The binder in this series covers a mostly helical surface of an acyl carrier protein from Basidiomycota, where acidic side chains lie beside a patch of hydrophobic ones. It is a 74-residue minibinder that meets this surface with two helices. All structures and binding outcomes here are computed predictions, not laboratory measurements.

The target: MVAALRSAVSSLVRARAPLAIARQATPVARAAIVTPRFAPVRFYAASAGLSKSDIETRIVDVLKTFEKVDPSKVSAASSFTTDLGLDSLDAVEVVMAIEEEFTIEIPDEEADNITTVQQAIDYIAKTPEAV

The starting binder: SEELIREYLRTERTIRRLRRAMDRRIRGAAAMRSEEERRRMRAEVKEILRRLEDAMEELELRLMELEEMIARHQ

Modelled complex:
């Protein structure tokens, strides 16, 4: 059963593969899609403007925009799924919304590890390009 | 056009992350012992699949919009 579900999902995603779509774009659009617009900066300036308190406030405000979230349950210790009642899909959207709030792109591996408000705060605090 | 590119890239990231979330749910299913837990997992996976289909359709539309915009520039 689990293996059959995994195979069905892989077939669905493979049939519409994003790489094939990107490859069919014109050379200009393909270059823009393939080349990351945020080329890695080789130096990190210290983020002097973002305190953990400010980061927490902004993350909490982002969470409060989600209809399912009870604002009274939002705290630094809150887990997106177990404490705030968000499903796995909502957790993906929360991390995406945090990226937009701070104008950063979190790598997928790091995004997978952000499951609580405190983890998001800690990630943003150590990210020098966060604004 | 910059906004179109941003929306295309945002949609692609959403698809990639939904797939990763589904893979985690499926890997966790091996530890499930109760029928209620399995039923809940099947429902969540079904919803992930539905949202992946919607996101893939949106991605195709975004790509078509980008191609149309570029074709109008000579």
């Amino acid at each position: 059963m689990v293996a059959a579900l995994r195979s069905a999902v892989s077939s669905l995603v493979r049939a519409r593969a994003p790489l094939a779509i990107a490859r069919q774009a014109t050379p200009v659009a393909r270059a823009a899609i393939v080349t990351p617009r945020f080329a890695p900066v080789r130096f990190y300036a210290a983020s002097a403007g973002l305190s953990k308190s400010d980061i927490e406030t902004r993350i909490v405000d982002v969470l409060k925009t989600f209809e399912k979230v009870d604002p009274s349950k939002v705290s630094a210790a809150s887990s997106f799924t177990t404490d705030l009642g968000l499903d796995s899909l909502d957790a993906v959207e929360v991390v995406m919304a945090i990226e937009e709030e701070f104008t950063i792109e979190i790598p997928d591996e790091e995004a997978d590890n952000i499951t609580t408000v405190q983890q998001a705060i800690d990630y943003i605090a150590k990210t020098p390009e966060a604004v | 056009s910059e906004e179109l590119i941003r929306e295309y890239l945002r949609t692609e990231r959403t698809i990639r992350r939904l797939r990763r979330a589904m893979d985690r749910r499926i890997r966790g299913a091996a530890a499930m012992r109760s029928e209620e837990e399995r039923r809940r997992m099947r429902a969540e996976v079904k919803e992930i699949l539905r949202r992946l289909e919607d996101a893939m359709e949106e991605l195709e539309l975004r790509l078509m919009e980008l191609e149309e915009m570029i074709a109008r520039h000579q």

Each step makes one or more changes to the parent, meaning the best binder so far.

Is it bad news for binding to change R to L at position 25, D to R at position 54 and E to D at position 67? None of the old residues touches the target steadily. No, the prediction is good news, and this variant becomes the parent. The binder shifts, with L25 grazing target S88, D67 grazing target R16, and R54 finding no partner. Such light contacts don't explain the gain.

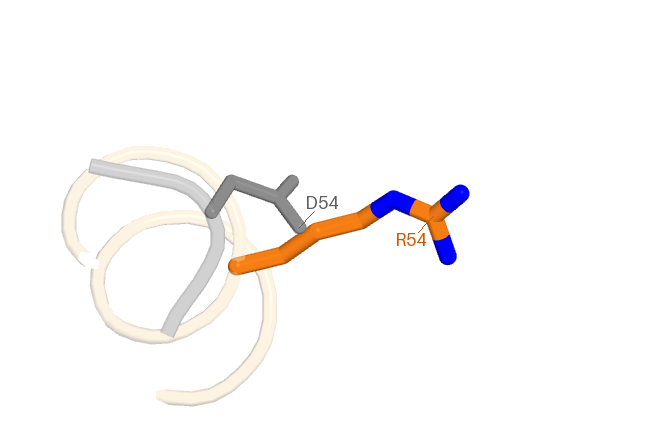
D to R at position 54, with the old side chain gray and the new one orange; target residues, blue in close-ups, are too distant to appear. Here and below, any dashes link polar atoms that lie close in one sampled model; some don't hold up in repeat predictions, and the text doesn't count them.

Would we improve on the parent with R to D at position 20 and A to M at position 55? R20, on the first helix, lies against target D108 and forms a salt bridge with D112, while A55 has no steady contact. No, it's a predicted setback. The binder shifts, M55 meets target L89 and E93, and binder R10 gains a hydrogen bond to the backbone of target M96. But D20 sits near target D108, and repulsion plus the lost bridge probably outweighs those additions.

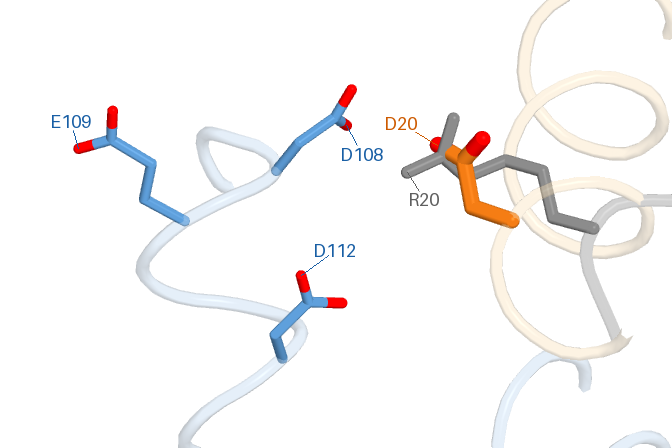
R to D at position 20, with target D108, E109 and D112.

Is a variant with R to E at positions 16 and 51 an improvement? Binder R16 pairs with target D108. R51, on the second helix, bridges to target D87 and rests on L89, close to the like-charged K68. No, it's modelled as a long way backward, and the binder cannot be placed with confidence. Both changes aim acids at acids, so either could be responsible.

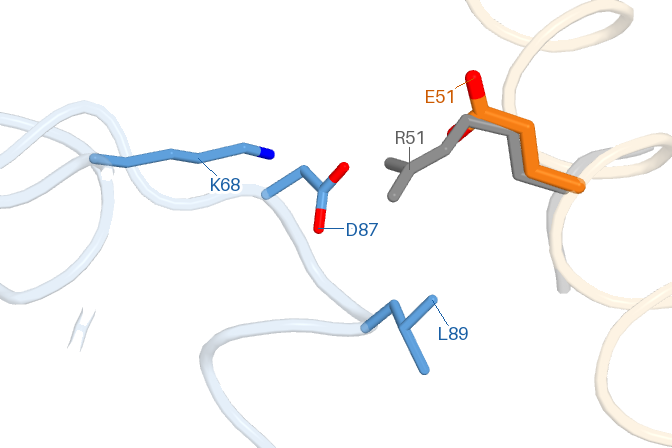
R to E at position 51, with target K68, D87 and L89.

Is there bad news in R to H at position 16 with L to F at position 63? Binder R16 holds its bridge to target D108, and L63 has no steady contact. Yes, predicted binding is far worse, with no reliable arrangement of the complex. Histidine is shorter and mostly neutral, so it probably cannot keep the bridge, though the phenylalanine may contribute too.

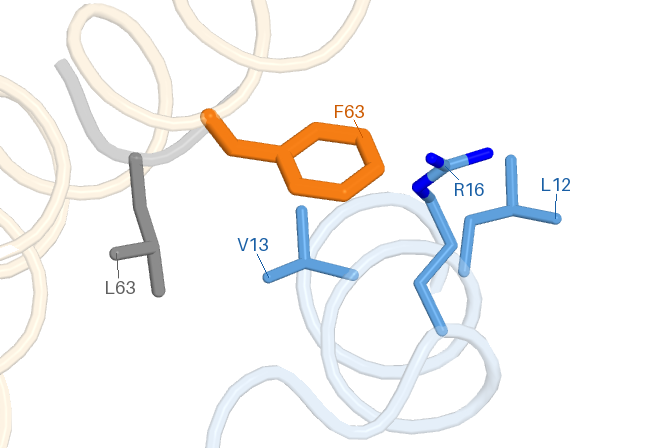
L to F at position 63, with target L12, V13 and R16.

Would trading the parent for E to S at position 12 and R to H at position 20 help? E12 has no lasting contact, whereas R20 reaches target D108 and D112. No, a setback is expected, and the binder's placement becomes uncertain. Losing the bridge to D112 is a plausible cause, as it is with aspartate here.

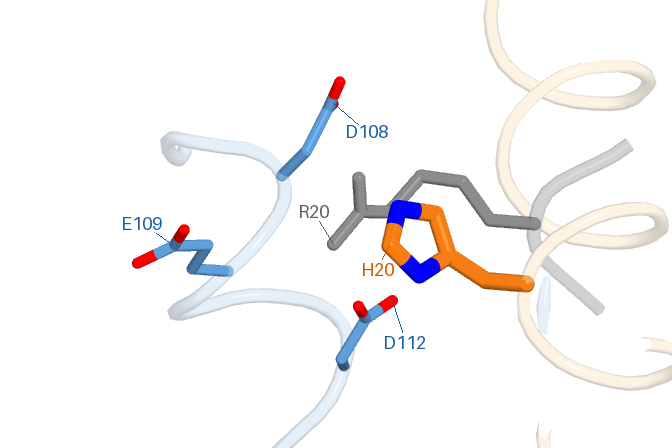
R to H at position 20, with target D108, E109 and D112.

Does R to E at position 51, with D to E at position 67, improve on the parent? R51 engages target D87 and L89, and D67 only brushes target R16. No, computed binding falls sharply, leaving no dependable model of the contacts. Position 67 merely regains its starting residue, so suspicion falls on the charge reversal beside D87.

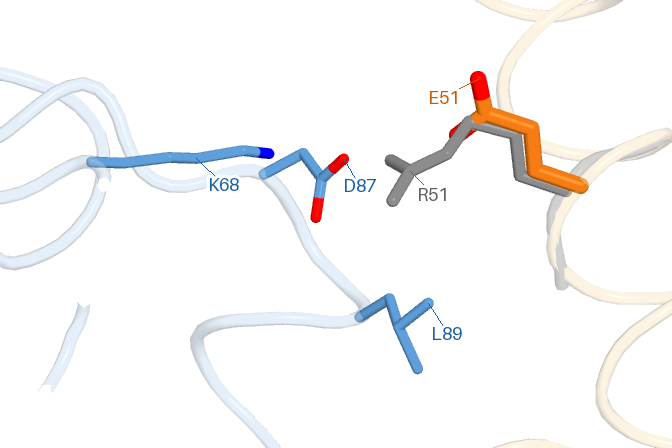
R to E at position 51, shown with target K68, D87 and L89.

Does binding suffer with R to E at position 17, R to V at position 20 and E to N at position 60? R17 lies across target V92, M96 and A111, bridges to E99 and D108, and hydrogen-bonds to the I106 backbone. R20 pairs with target D112, and E60 has no steady partner. Yes, it's predicted to suffer badly, and no convincing complex forms. Removing two arginines from an acidic patch while adding an acid is the likely trouble.

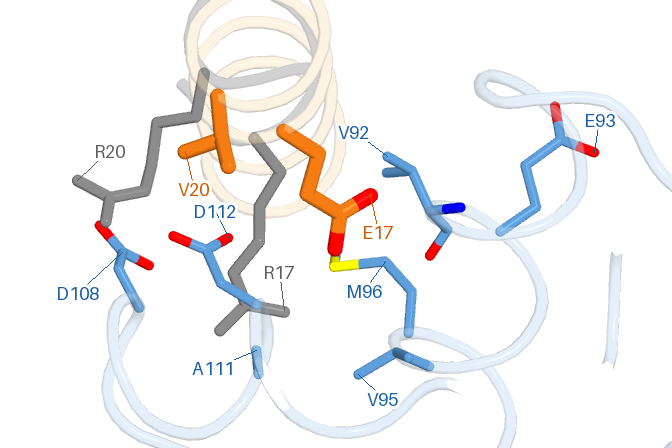
R to E at position 17 and R to V at position 20, with target V92, M96, D108 and D112.

Would R to M at position 16, on its own, give us a better binder? This arginine leans on target D108 and pairs with its charge. No, it's a large predicted setback, with no trustworthy placement. Methionine keeps a long, flexible chain, which suggests that the charged tip is what matters.

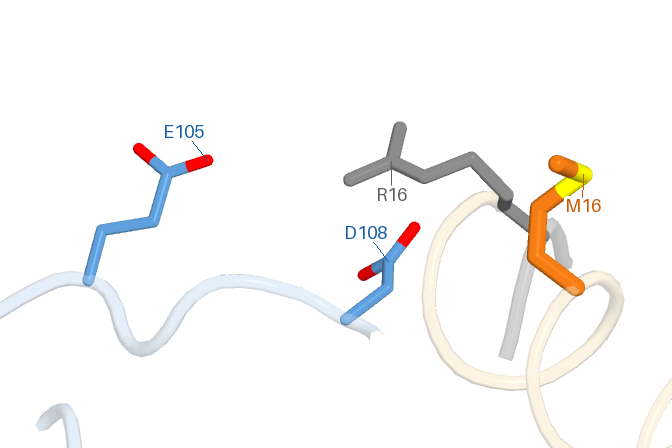
R to M at position 16, with target E105 and D108.

Is R to I at position 10, with E to R at position 47, an improvement? R10 touches target M96 and bridges to E100, while E47 has no steady contact. Yes, the predicted improvement is large, and this is the new parent. The binder sits differently, with I10 against target V13 and R47 just reaching D87. A hydrophobic contact and a better charge match may both help, but their shares can't be separated.

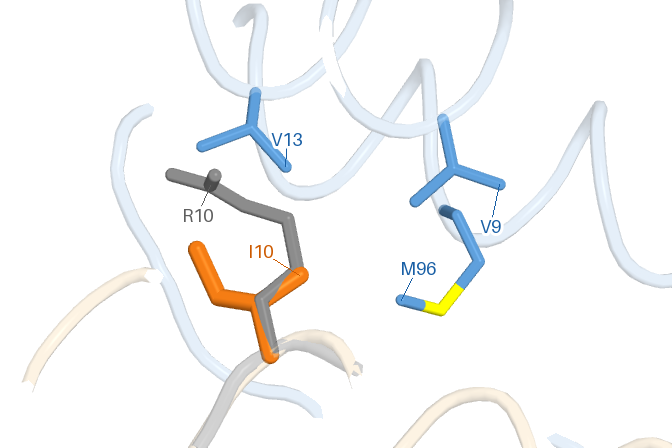
R to I at position 10, with target V9, V13 and M96.

Is it bad news to change I to L at position 10 and R to L at position 17? I10 rests on target V13, and R17 still links target E99, D108 and the I106 backbone. Yes, very bad news in the model, which no longer settles on a complex. Leucine can make none of R17's polar bonds, probably a greater loss than the reshaping at position 10.

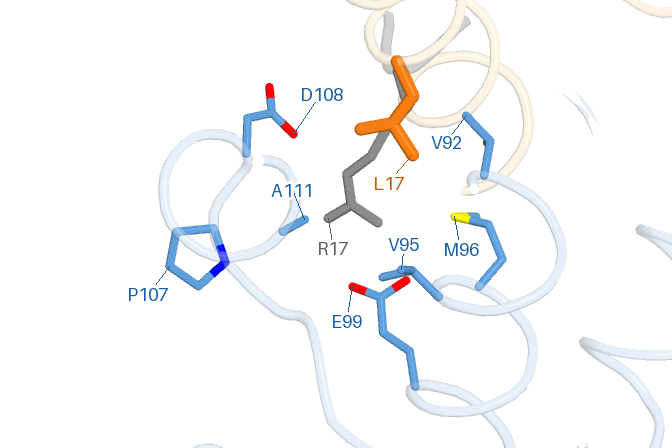
R to L at position 17, with target M96, E99, D108 and A111.

Would we gain by taking R to P at position 51 and E to V at position 58? R51 now bridges to target D87 and D90, and E58 touches target V2. No, the expected setback is severe, and the binder's position is unclear. Proline removes those bridges and may also distort the second helix, while the valine's part is unknown.

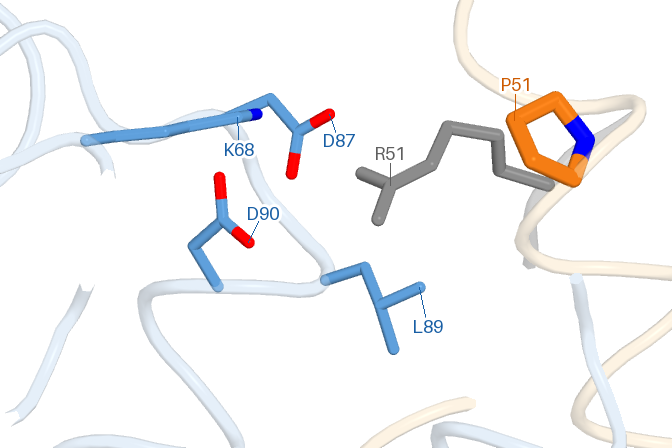
R to P at position 51, with target K68, D87, L89 and D90.

Is I to Q at position 48 an improvement on the parent? The isoleucine, on the second helix, sits against target D87. Yes, predicted binding improves, and the change carries forward. Q48 keeps that contact and adds hydrogen bonds to the side chain and backbone of target S88. An amide seems to suit this polar spot, where a target loop enters a helix, better than a hydrocarbon does.

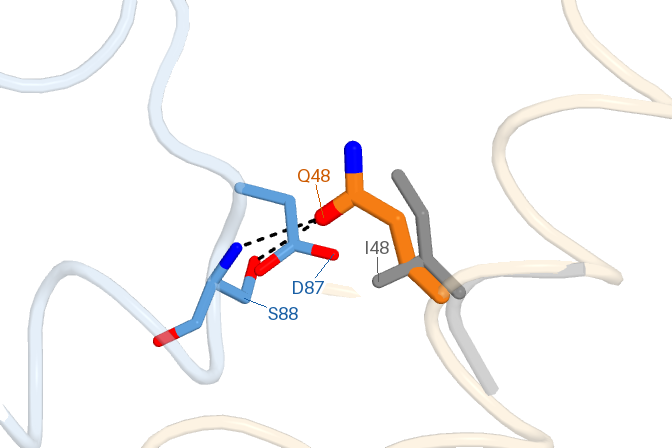
I to Q at position 48, with target D87 and S88.

Does it hurt to change R to H at position 13 and E to I at position 58? R13 forms salt bridges with target E99 and E105, and E58 lies against target V2. Yes, it's predicted to hurt a great deal, and no reliable fit emerges. Histidine probably lacks the reach and charge to serve both acids, although losing E58 may matter as well.

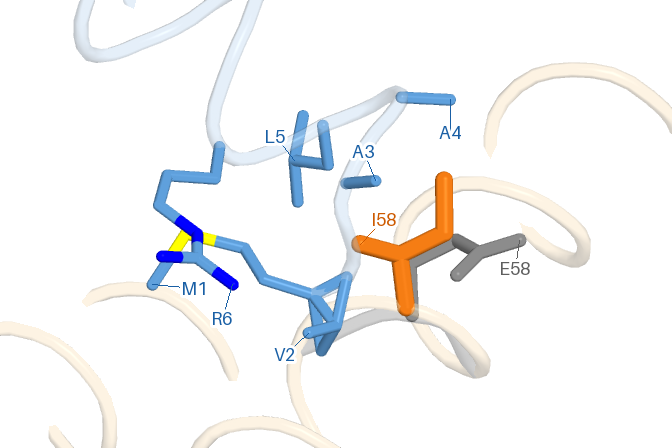
E to I at position 58, with target V2, L5 and R6.

Would we do better with L to Q at position 18, R to Q at position 47 and A to E at position 55? In the parent, L18 touches target V92, R47 bridges to target D87, and A55 touches target L89. No, it's a major computed setback. The binder adopts another orientation, in which none of the new residues makes steady contact. Putting polar groups at two hydrophobic contacts while dropping a bridge could account for that.

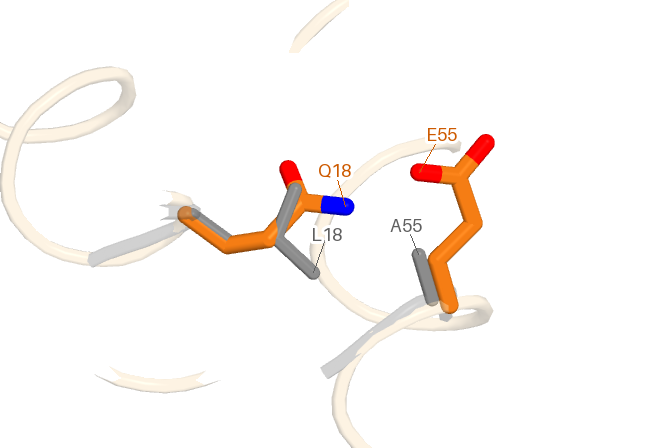
A to E at position 55 and L to Q at position 18, with no target residue near enough to draw.

Is a variant with T to F at position 14 and A to F at position 29 an improvement? T14 only skims target M96, and A29 has no steady contact. Yes, it's a predicted improvement and becomes the parent. F14 settles among target V9, V92, E93 and M96, while F29 finds no partner. Binder R6, R13 and R16 gain contacts with target E100, M96 and E105 respectively, and binder R62 stops resting on target R6. The ring at position 14 probably helps by covering a largely hydrophobic patch, though it isn't tested alone.

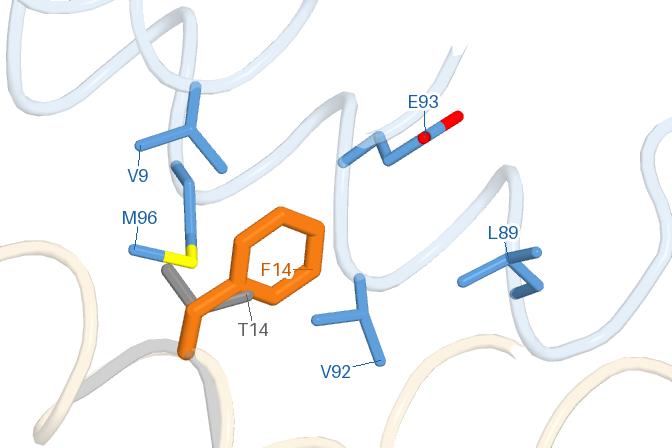
T to F at position 14, with target V9, V92, E93 and M96.

Is there bad news in Q to E at position 48, R to E at position 51 and A to H at position 55? Q48 hydrogen-bonds to target S88, R51 pairs with target D87 and D90, and A55 fits against target L5 and L89. Yes, modelled binding is far worse, without a credible placement. The new acids would face an acidic stretch, and histidine may crowd the alanine's niche.

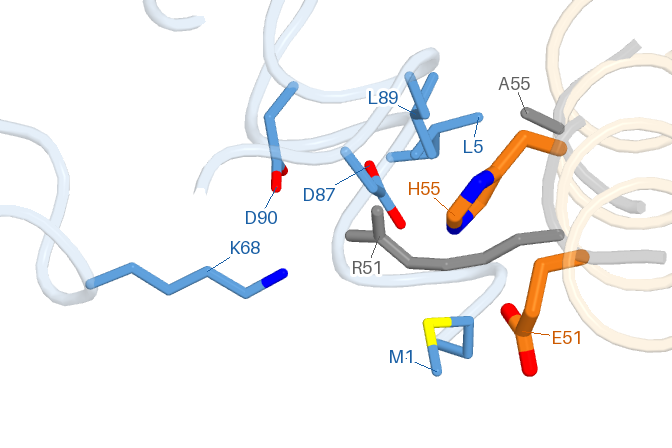
A to H at position 55 and R to E at position 51, with target L5, D87, L89 and D90.

Would swapping in F to T at position 14 and R to A at positions 17 and 62 help? F14 covers the patch around target V92, R17 bridges to target E99 and D108, and R62 sits near the like-charged target R6. No, it's a heavy predicted setback, with the complex left uncertain. Any relief from repulsion is probably swamped by losing the ring and R17's bonds.

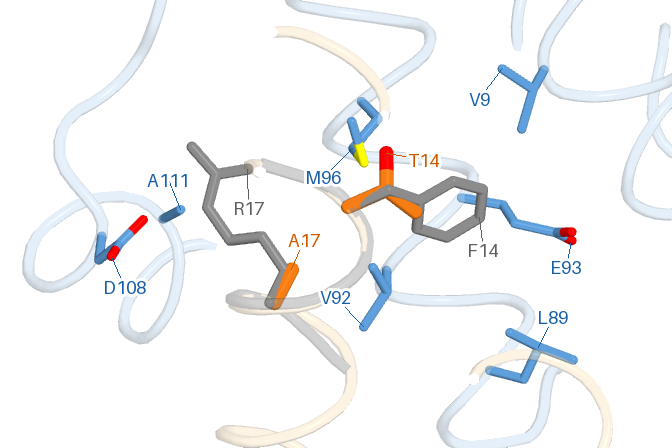
R to A at position 17 and F to T at position 14, with target V9, V92, M96 and D108.

Is the parent improved by R to L at position 6, R to W at position 51 and E to L at position 65? Binder R6 bridges to target E100, R51 to target D87 and D90, and E65 to target R6. No, the prediction goes far backward and offers no firm binding geometry. All three replacements are uncharged, so the lost salt bridges are a reasonable explanation.

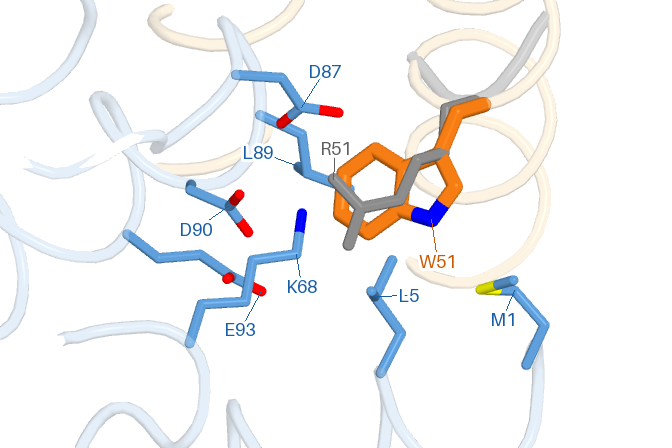
R to W at position 51, with target K68, D87, L89 and D90.

Is it bad news to change R to Q at position 6 and L to Q at position 25? Binder R6 pairs with target E100, and L25 lightly touches target S88. Yes, expected binding is much worse. The binder sits in a different arrangement, where Q25 hydrogen-bonds to S88 and Q6 has no steady partner. The new bond may be poor compensation for the bridge, though either change could drive the loss.

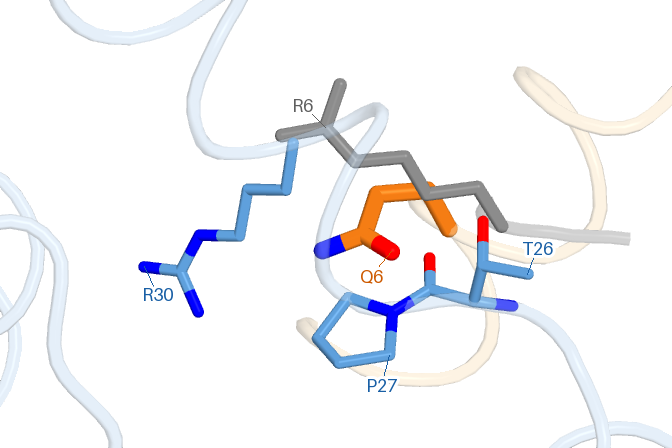
R to Q at position 6, with target T26, P27 and R30.

The best design overall comes from the step that adds F14 and F29, and it also carries I10, L25, R47, Q48, R54 and D67. It is predicted to bind far better than the start, with a confidently modelled interface.

Its sequence: SEELIREYLITERFIRRLRRAMDRLIRGFAAMRSEEERRRMRAEVKRQLRRLERAMEELELRLMELDEMIARHQ

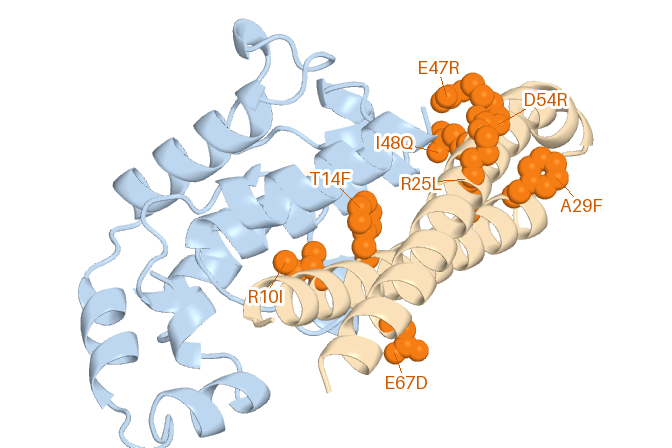
The whole final complex, with the target pale blue, the binder pale orange and side chains that differ from the start as orange spheres.

So what does this target want? The predictions favor a row of arginines on the binder's first helix, at positions 6, 13, 16, 17, 20 and 24, facing target E99, E100, E105, D108 and D112. R17 has especially varied contacts, but only position 16 is tested alone, and position 24 is never varied. Alongside them, the favored side chains are hydrophobic: an aromatic ring at position 14 over target V9, V92 and M96, and leucine at position 18 against V92.

On the second helix, the predictions favor arginines at positions 47 and 51 for the acidic stretch at target D87 and D90, a neutral hydrogen-bonding side chain at position 48 for target S88, and a small one at position 55 against target L5 and L89. They disfavor acids facing the target's acidic patches, uncharged or mostly neutral stand-ins for these bridging arginines, and proline within the helix. Position 10 is the exception among the arginines, since isoleucine replaces one there as part of a large predicted gain. Most changes come in groups, so the overall pattern is firmer than the case for any one residue.